Biochemist: Which surface does this nanobody cover on the anti-sigma factor antagonist from Rhodobacterales?

The target sequence is: MNITSETTGDLQILTVHAQRIDAVAAIQFKDTVRELTADQDTAVVLDLSQVDFIDSSGLGAIVASMKQLGKERPLHLAGLTPIVSKVFALTRMERVFKIFKSPHEAVQIDEAKSA

The starting nanobody is: QVQLVESGGGLVQPGGSLRLSCAASGFNIRDYMMNWVRQPPGKGLEWVSGIFGDDAFKTYADSVEGRFTIIRDNDKKMVYLQMTSLKTEDTAVYYCAKDVIFYESSSGLTIILTSEGQGTQVTVSS

Predicted structure:
Amino acid sequence: MNITSETTGDLQILTVHAQRIDAVAAIQFKDTVRELTADQDTAVVLDLSQVDFIDSSGLGAIVASMKQLGKERPLHLAGLTPIVSKVFALTRMERVFKIFKSPHEAVQIDEAKSA
Amino acid sequence: QVQLVESGGGLVQPGGSLRLSCAASGFNIRDYMMNWVRQPPGKGLEWVSGIFGDDAFKTYADSVEGRFTIIRDNDKKMVYLQMTSLKTEDTAVYYCAKDVIFYESSSGLTIILTSEGQGTQVTVSS
Repeated sequence: MNITSETTGDLQILTVHAQRIDAVAAIQFKDTVRELTADQDTAVVLDLSQVDFIDSSGLGAIVASMKQLGKERPLHLAGLTPIVSKVFALTRMERVFKIFKSPHEAVQIDEAKSA
Repeated sequence: QVQLVESGGGLVQPGGSLRLSCAASGFNIRDYMMNWVRQPPGKGLEWVSGIFGDDAFKTYADSVEGRFTIIRDNDKKMVYLQMTSLKTEDTAVYYCAKDVIFYESSSGLTIILTSEGQGTQVTVSS
């Protein structure tokens, strides 16, 4: 799974460069997130702006990644596409995660708290 | 072979309770989101509840939140749906599902189950 990492302020931004997070991709997604987050302790923002498809396996993989980070290291989401946003609303996953309109919004809010 | 077998349905009066069971075989339920999905008479599939991993991470449709509880027993390979305060609109065939696919149709977001069991009928009627 092609995921890139960038640190901005107190946030680690993971950008998913794939159109699908599904049963085929779920294990590799989890493993890649674990590898990219291993050396940091900051909150993580997962940029899903390129993801146009998610099934229940993909939802499970995102939850597993949140659990893998632990209670003291939040996983936030950003940039949900319209169809993914509907899936999150249907399954009530929007109550599980803090969701930003974009990674930029997450950075702006984080910088305001630190100022 | 992946198999999911639902049971525990029946006829119940409004305000009553039922506990549905799902016996899973052929896979490790710990590794998947497990779901309850229902089909009311003459309607499409409606997602009801999901449970993730080993933890008590559980989500519910608005229509059932506060009344239904999803439970997983990984050792027994069982998923349950404890239903209380049942209403006539809860009448449906209930399915347990490992794989749920979502797609957009003209009538909104539609779900597809990749494995079909027979389900278990719940009828709520006076």

Structural biologist: A mostly helical face, with hydrophobic L59, V63, V87, L90 and M93, polar S56, and basic K86, R92 and R95. Numbering runs sequentially along each chain, without an antibody scheme. Every structure and binding outcome here is computed, not measured. Each variant is made from and compared with the best design so far, the reference.

Biochemist: Is complex formation favoured or disfavoured by the binder edits T59A, V100N and F102M?

Structural biologist: Strongly disfavoured, in the prediction. In the reference, binder T59 hydrogen-bonds to the backbone of target T91, binder V100 pairs its backbone with target S56, and binder F102 lies against target D55, V87, L90 and T91. The variant has no reliable placement, so I can't say which contacts suffer.

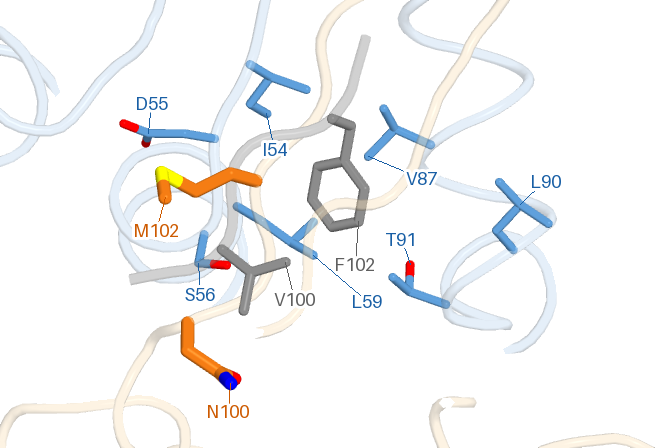
Binder edits F102M and V100N near target S56, V87 and L90, with old side chains gray, new ones orange and target residues blue. These views use one predicted model apiece and draw its polar contacts as dashes; the description keeps to bonds found in a majority of the models.

Biochemist: Would ordering F57Y, F102V and L109W give me a better binder than I have now?

Structural biologist: No, a much worse one is predicted. Binder Y57 loses target V96, the smaller binder V102 no longer reaches target D55 or T91, and binder W109 trades target V87 and L90 for I83. Poorer hydrophobic coverage may outweigh the contacts gained elsewhere, though no edit is isolated.

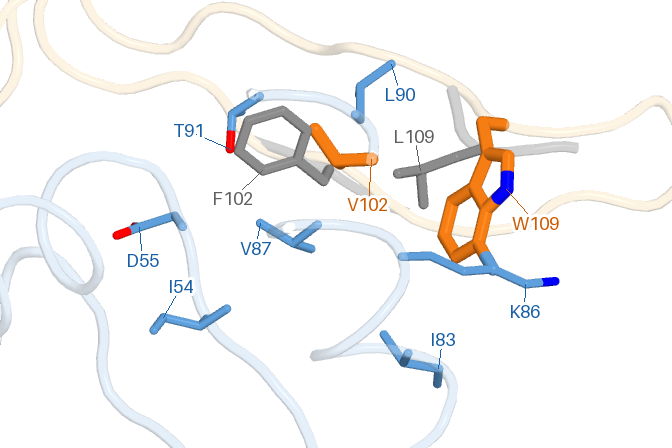
Binder edits F102V and L109W beside target I83, K86, V87 and L90.

Biochemist: Tell me whether D54T, F102H and I111L affect binding.

Structural biologist: They seem to: predicted binding weakens sharply. Binder D54 and I111 only graze target K67 and L90, respectively, whereas binder F102 is well packed. A polar histidine may suit that greasy site poorly, but that is inference, since the new complex is uncertain.

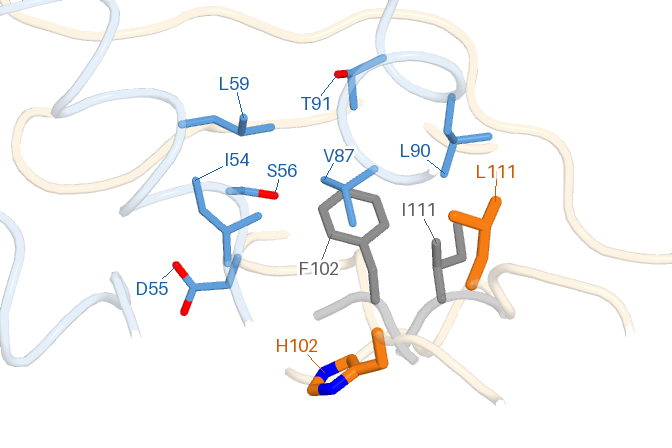
Binder edits F102H and I111L with target L59, V87, L90 and T91.

Biochemist: Does I101F favour or disfavour complex formation?

Structural biologist: Neither; computed binding is about the same. Binder I101 rests on target F53, while the phenylalanine rests on target D55. Elsewhere, binder D62 gains a salt bridge to target R95 and some packing shifts, with no net benefit. The reference keeps I101.

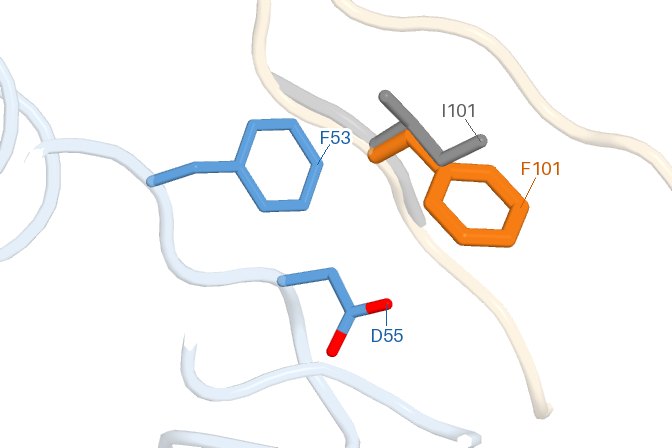
Binder edit I101F beside target F53 and D55.

Biochemist: Would F52Y with T59Q give me a better binder?

Structural biologist: Yes, a better one is predicted, and it becomes the reference. Binder Y52 keeps target G60 and V63, exchanging L59 and M93 for A64. The longer binder Q59 hydrogen-bonds to the target backbone at R92 instead of T91. Binder F57 also picks up target M93, and binder M33 target G60. The pair may improve the overall fit, but I can't divide the credit.

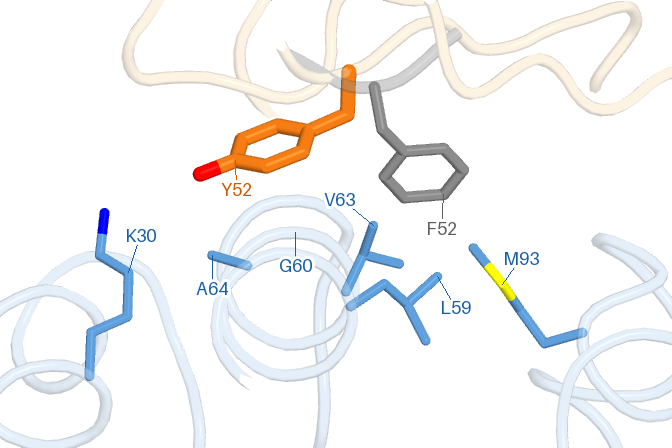
Binder edit F52Y among target L59, G60, V63, A64 and M93.

Biochemist: Do Y52S, K98L and V100H affect how it binds?

Structural biologist: Apparently: modelled binding is far weaker, with no dependable arrangement of the partners. Serine removes the ring covering target G60, V63 and A64. Binder K98 and V100 hydrogen-bond to target S56 through their backbones, so replacing them might also hurt by reshaping the loop.

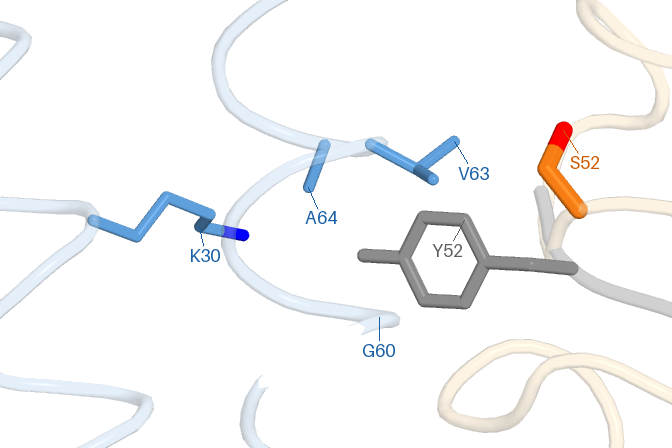
Binder edit Y52S facing target G60, V63 and A64.

Biochemist: Is the complex favoured or disfavoured by K98S, V100Y and E104Q?

Structural biologist: Heavily disfavoured, as computed. Binder Y100 keeps the backbone bonds to target S56, but binder S98 hardly reaches it. Neutral binder Q104 makes a hydrogen bond to target K86 in place of a salt bridge, and binder M33 and Y52 lose packing around target L59 and G60. These losses may add up.

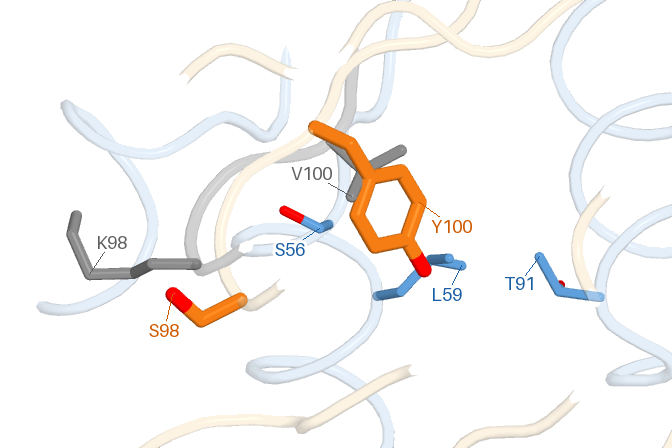
Binder edits V100Y and K98S near target S56, L59 and T91.

Biochemist: Would ordering D99L get me a better binder?

Structural biologist: Yes, by prediction, and the reference now carries it. Binder D99 hydrogen-bonds to target S57; leucine gives that up to sit against target A23 and D55. This edit stands alone, so it earns the credit. Added packing and removal of a negative charge near the target's acidic D55 are both plausible reasons.

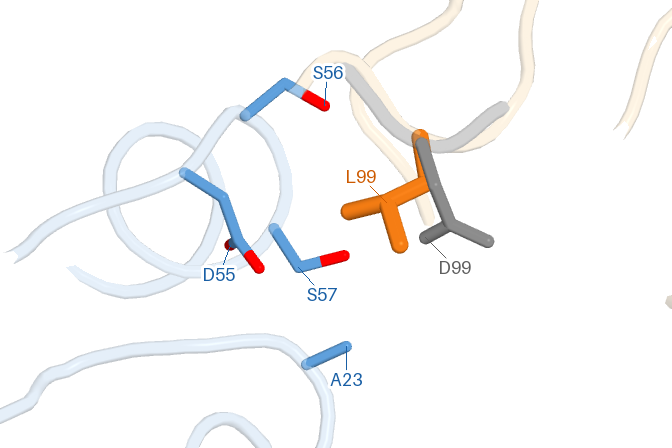
Binder edit D99L with target A23, D55, S56 and S57.

Biochemist: Tell me whether F57W, F102L and E104W change binding.

Structural biologist: They seem to: expected binding falls steeply. In the reference, binder F57 nestles among target V63, M66, K67, M93 and V96, where tryptophan might be too bulky. The binder also gives up its F102 ring and the charge pairing with target K86. The variant's contacts are too uncertain to separate these explanations.

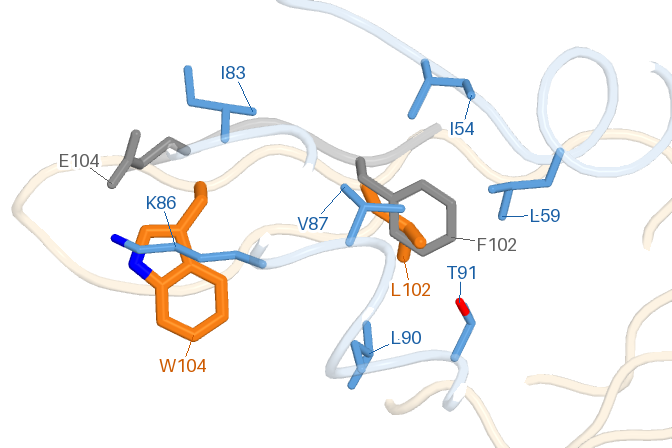
Binder edits F102L and E104W near target I83, K86, V87 and L90.

Biochemist: Do F57M and Q59D favour or disfavour the complex?

Structural biologist: They disfavour it greatly in the model. Binder M57 retains target V63, M66 and V96 but loses K67 and M93. Binder D59 still touches target R92, but drops the hydrogen bonds that glutamine makes in this reference to the target backbone at T91 and R92. Aspartate is shorter and lacks glutamine's donor group, and no salt bridge appears in compensation.

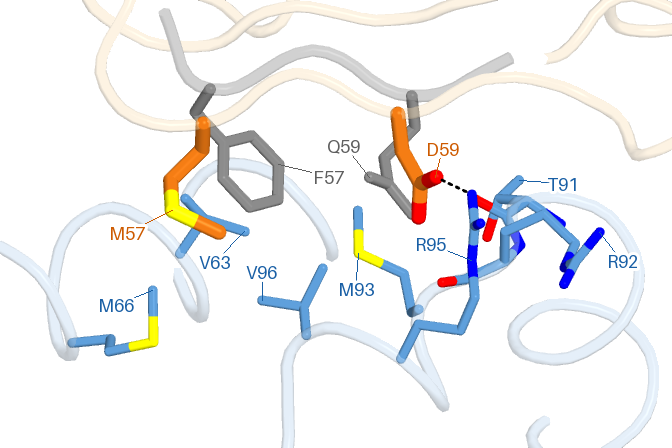
Binder edits F57M and Q59D beside target V63, T91, R92 and M93.

Biochemist: Would I get a better binder with K98R, F102L and L109R?

Structural biologist: No, the prediction is far worse, and its geometry is unreliable. In the reference, binder K98 now just brushes target S56, while binder F102 and L109 both cover target V87 and L90. Losing the ring could cost packing, and arginine at binder position 109 could repel target K86.

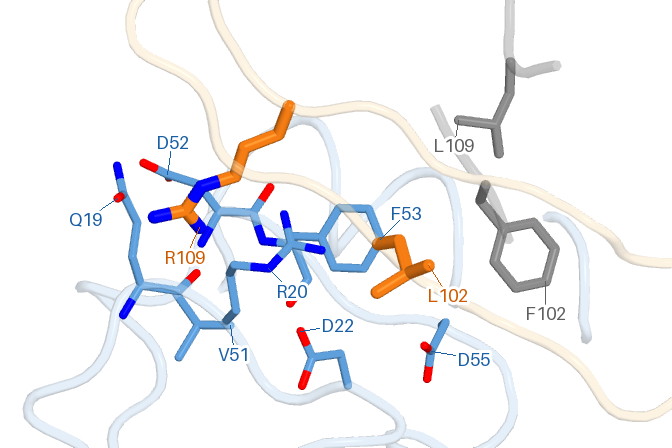
Binder edits F102L and L109R, with the variant laid onto the reference's pose and target R20, D22, F53 and D55 drawn.

Biochemist: Do Y32F, V100Y and Y103F make a difference to binding?

Structural biologist: It looks that way: computed binding drops substantially. Binder Y32 scarcely meets target S57, and binder Y103 has no consistent partner. That casts suspicion on replacing binder V100, which bonds to target S56, but without a trustworthy complex the contacts can't settle it.

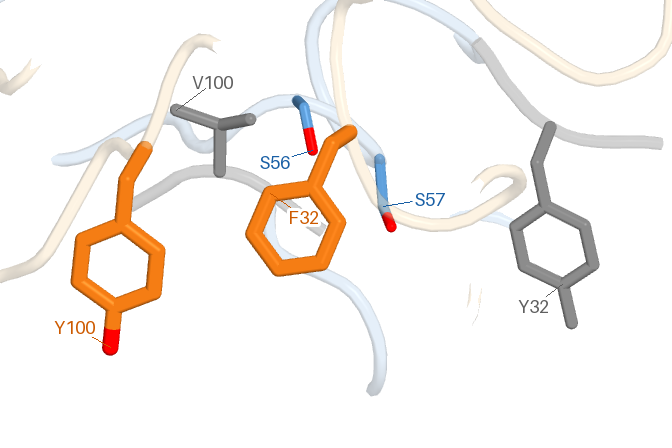
Binder edits V100Y and Y32F near target S56 and S57.

Biochemist: Is complex formation favoured or disfavoured by M33V, F57L and E104L?

Structural biologist: Favoured, the prediction says, and all three edits enter the reference. Binder position 33 switches from target M93 to S56. Binder L57 keeps target V63, M93 and V96 while releasing M66 and K67, and binder L104 lies against target I83 and K86 without the former salt bridge. Binder Y52 and Q59 gain target M93, though some packing at target S56, G60 and A64 goes. A snugger fit around that methionine may help, but no single edit can claim the gain.

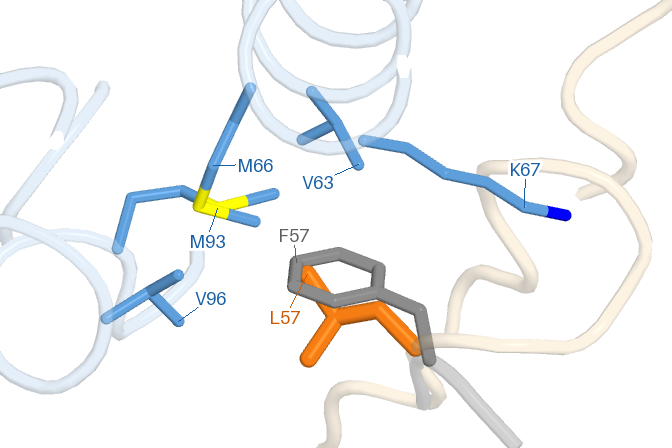
Binder edit F57L among target V63, M66, K67, M93 and V96.

Biochemist: Would ordering Y52K improve on that binder?

Structural biologist: No, expect a much worse one. Binder Y52 covers target V63 and M93, and a flexible, charged lysine is probably a poor substitute on that nonpolar patch. The edit is isolated, although the model can't place the resulting binder with confidence.

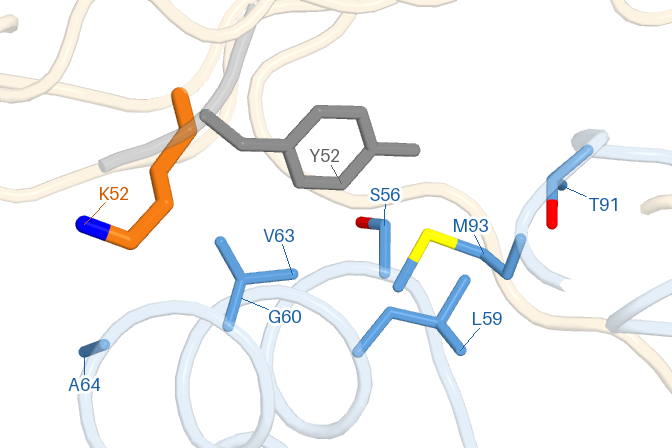
Binder edit Y52K with target L59, G60, V63 and M93.

Biochemist: Tell me whether L109S affects binding.

Structural biologist: It doesn't appear to: predicted binding is roughly unchanged. Binder L109 touches target K86, V87 and L90, while serine makes no lasting contact. Perhaps binder F102 and L104 cover those residues well enough. The reference keeps L109.

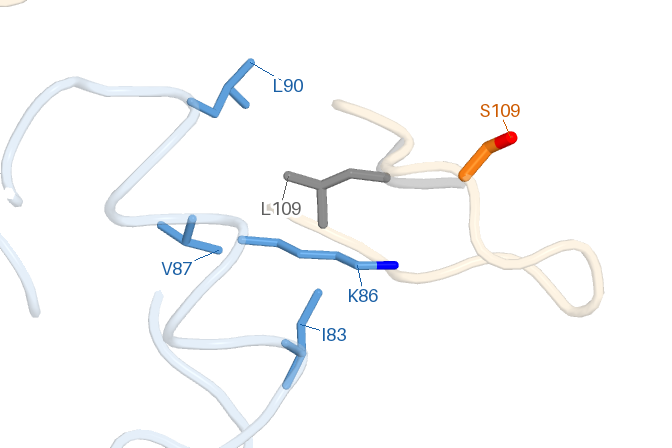
Binder edit L109S beside target I83, K86, V87 and L90.

Biochemist: Is the complex favoured or disfavoured by Y52I with F102I?

Structural biologist: Strongly disfavoured, as modelled. The binder loses the ring on target V63 and M93, and the ring on target D55, L59, V87, L90 and T91. Isoleucine is hydrophobic too, so shape and reach may matter, though there is no convincing new arrangement to inspect.

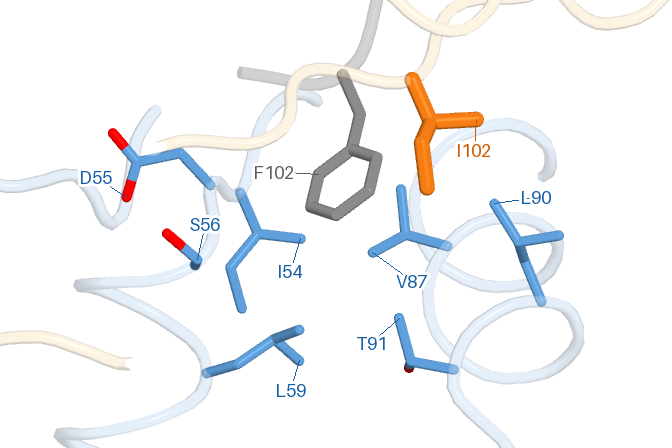
Binder edit F102I among target D55, L59, V87, L90 and T91.

Biochemist: Which design comes out best overall?

Structural biologist: The one carrying M33V, F52Y, F57L, T59Q, D99L and E104L. It is predicted to bind far better than the start, with a confidently modelled interface.

Its sequence is: QVQLVESGGGLVQPGGSLRLSCAASGFNIRDYVMNWVRQPPGKGLEWVSGIYGDDALKQYADSVEGRFTIIRDNDKKMVYLQMTSLKTEDTAVYYCAKLVIFYLSSSGLTIILTSEGQGTQVTVSS

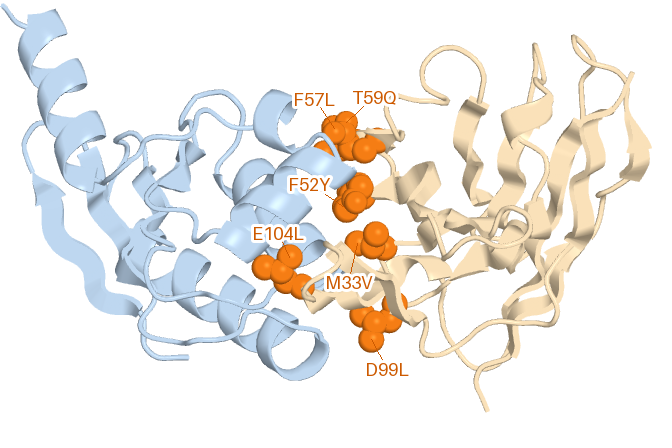
The whole final complex, with the target pale blue, the binder pale orange and side chains that differ from the start as orange spheres.

Biochemist: So what does this target want from a binder?

Structural biologist: The predictions favour well-fitted hydrophobic coverage. On the binder, that means an aromatic ring at 52 and leucine at 57 over target V63 and M93, phenylalanine at 102 and tryptophan at 47 over target L90 and T91, and leucine rather than aspartate at 99 beside target A23 and D55. Polar contacts frame these: binder Q59 bonds to the target backbone, the backbone of binder V100 meets target S56, and binder D62 and E65 pair with target R92 and R95, although those acids and binder W47 are never varied. Binder positions 101 and 109 tolerate phenylalanine and serine, respectively, and 104 can do without its charge in the final combination.

The predictions argue against lysine at binder position 52. They also discourage aspartate at 59 and replacing binder K98, V100 or F102, with less certainty about each, because those edits always come with others.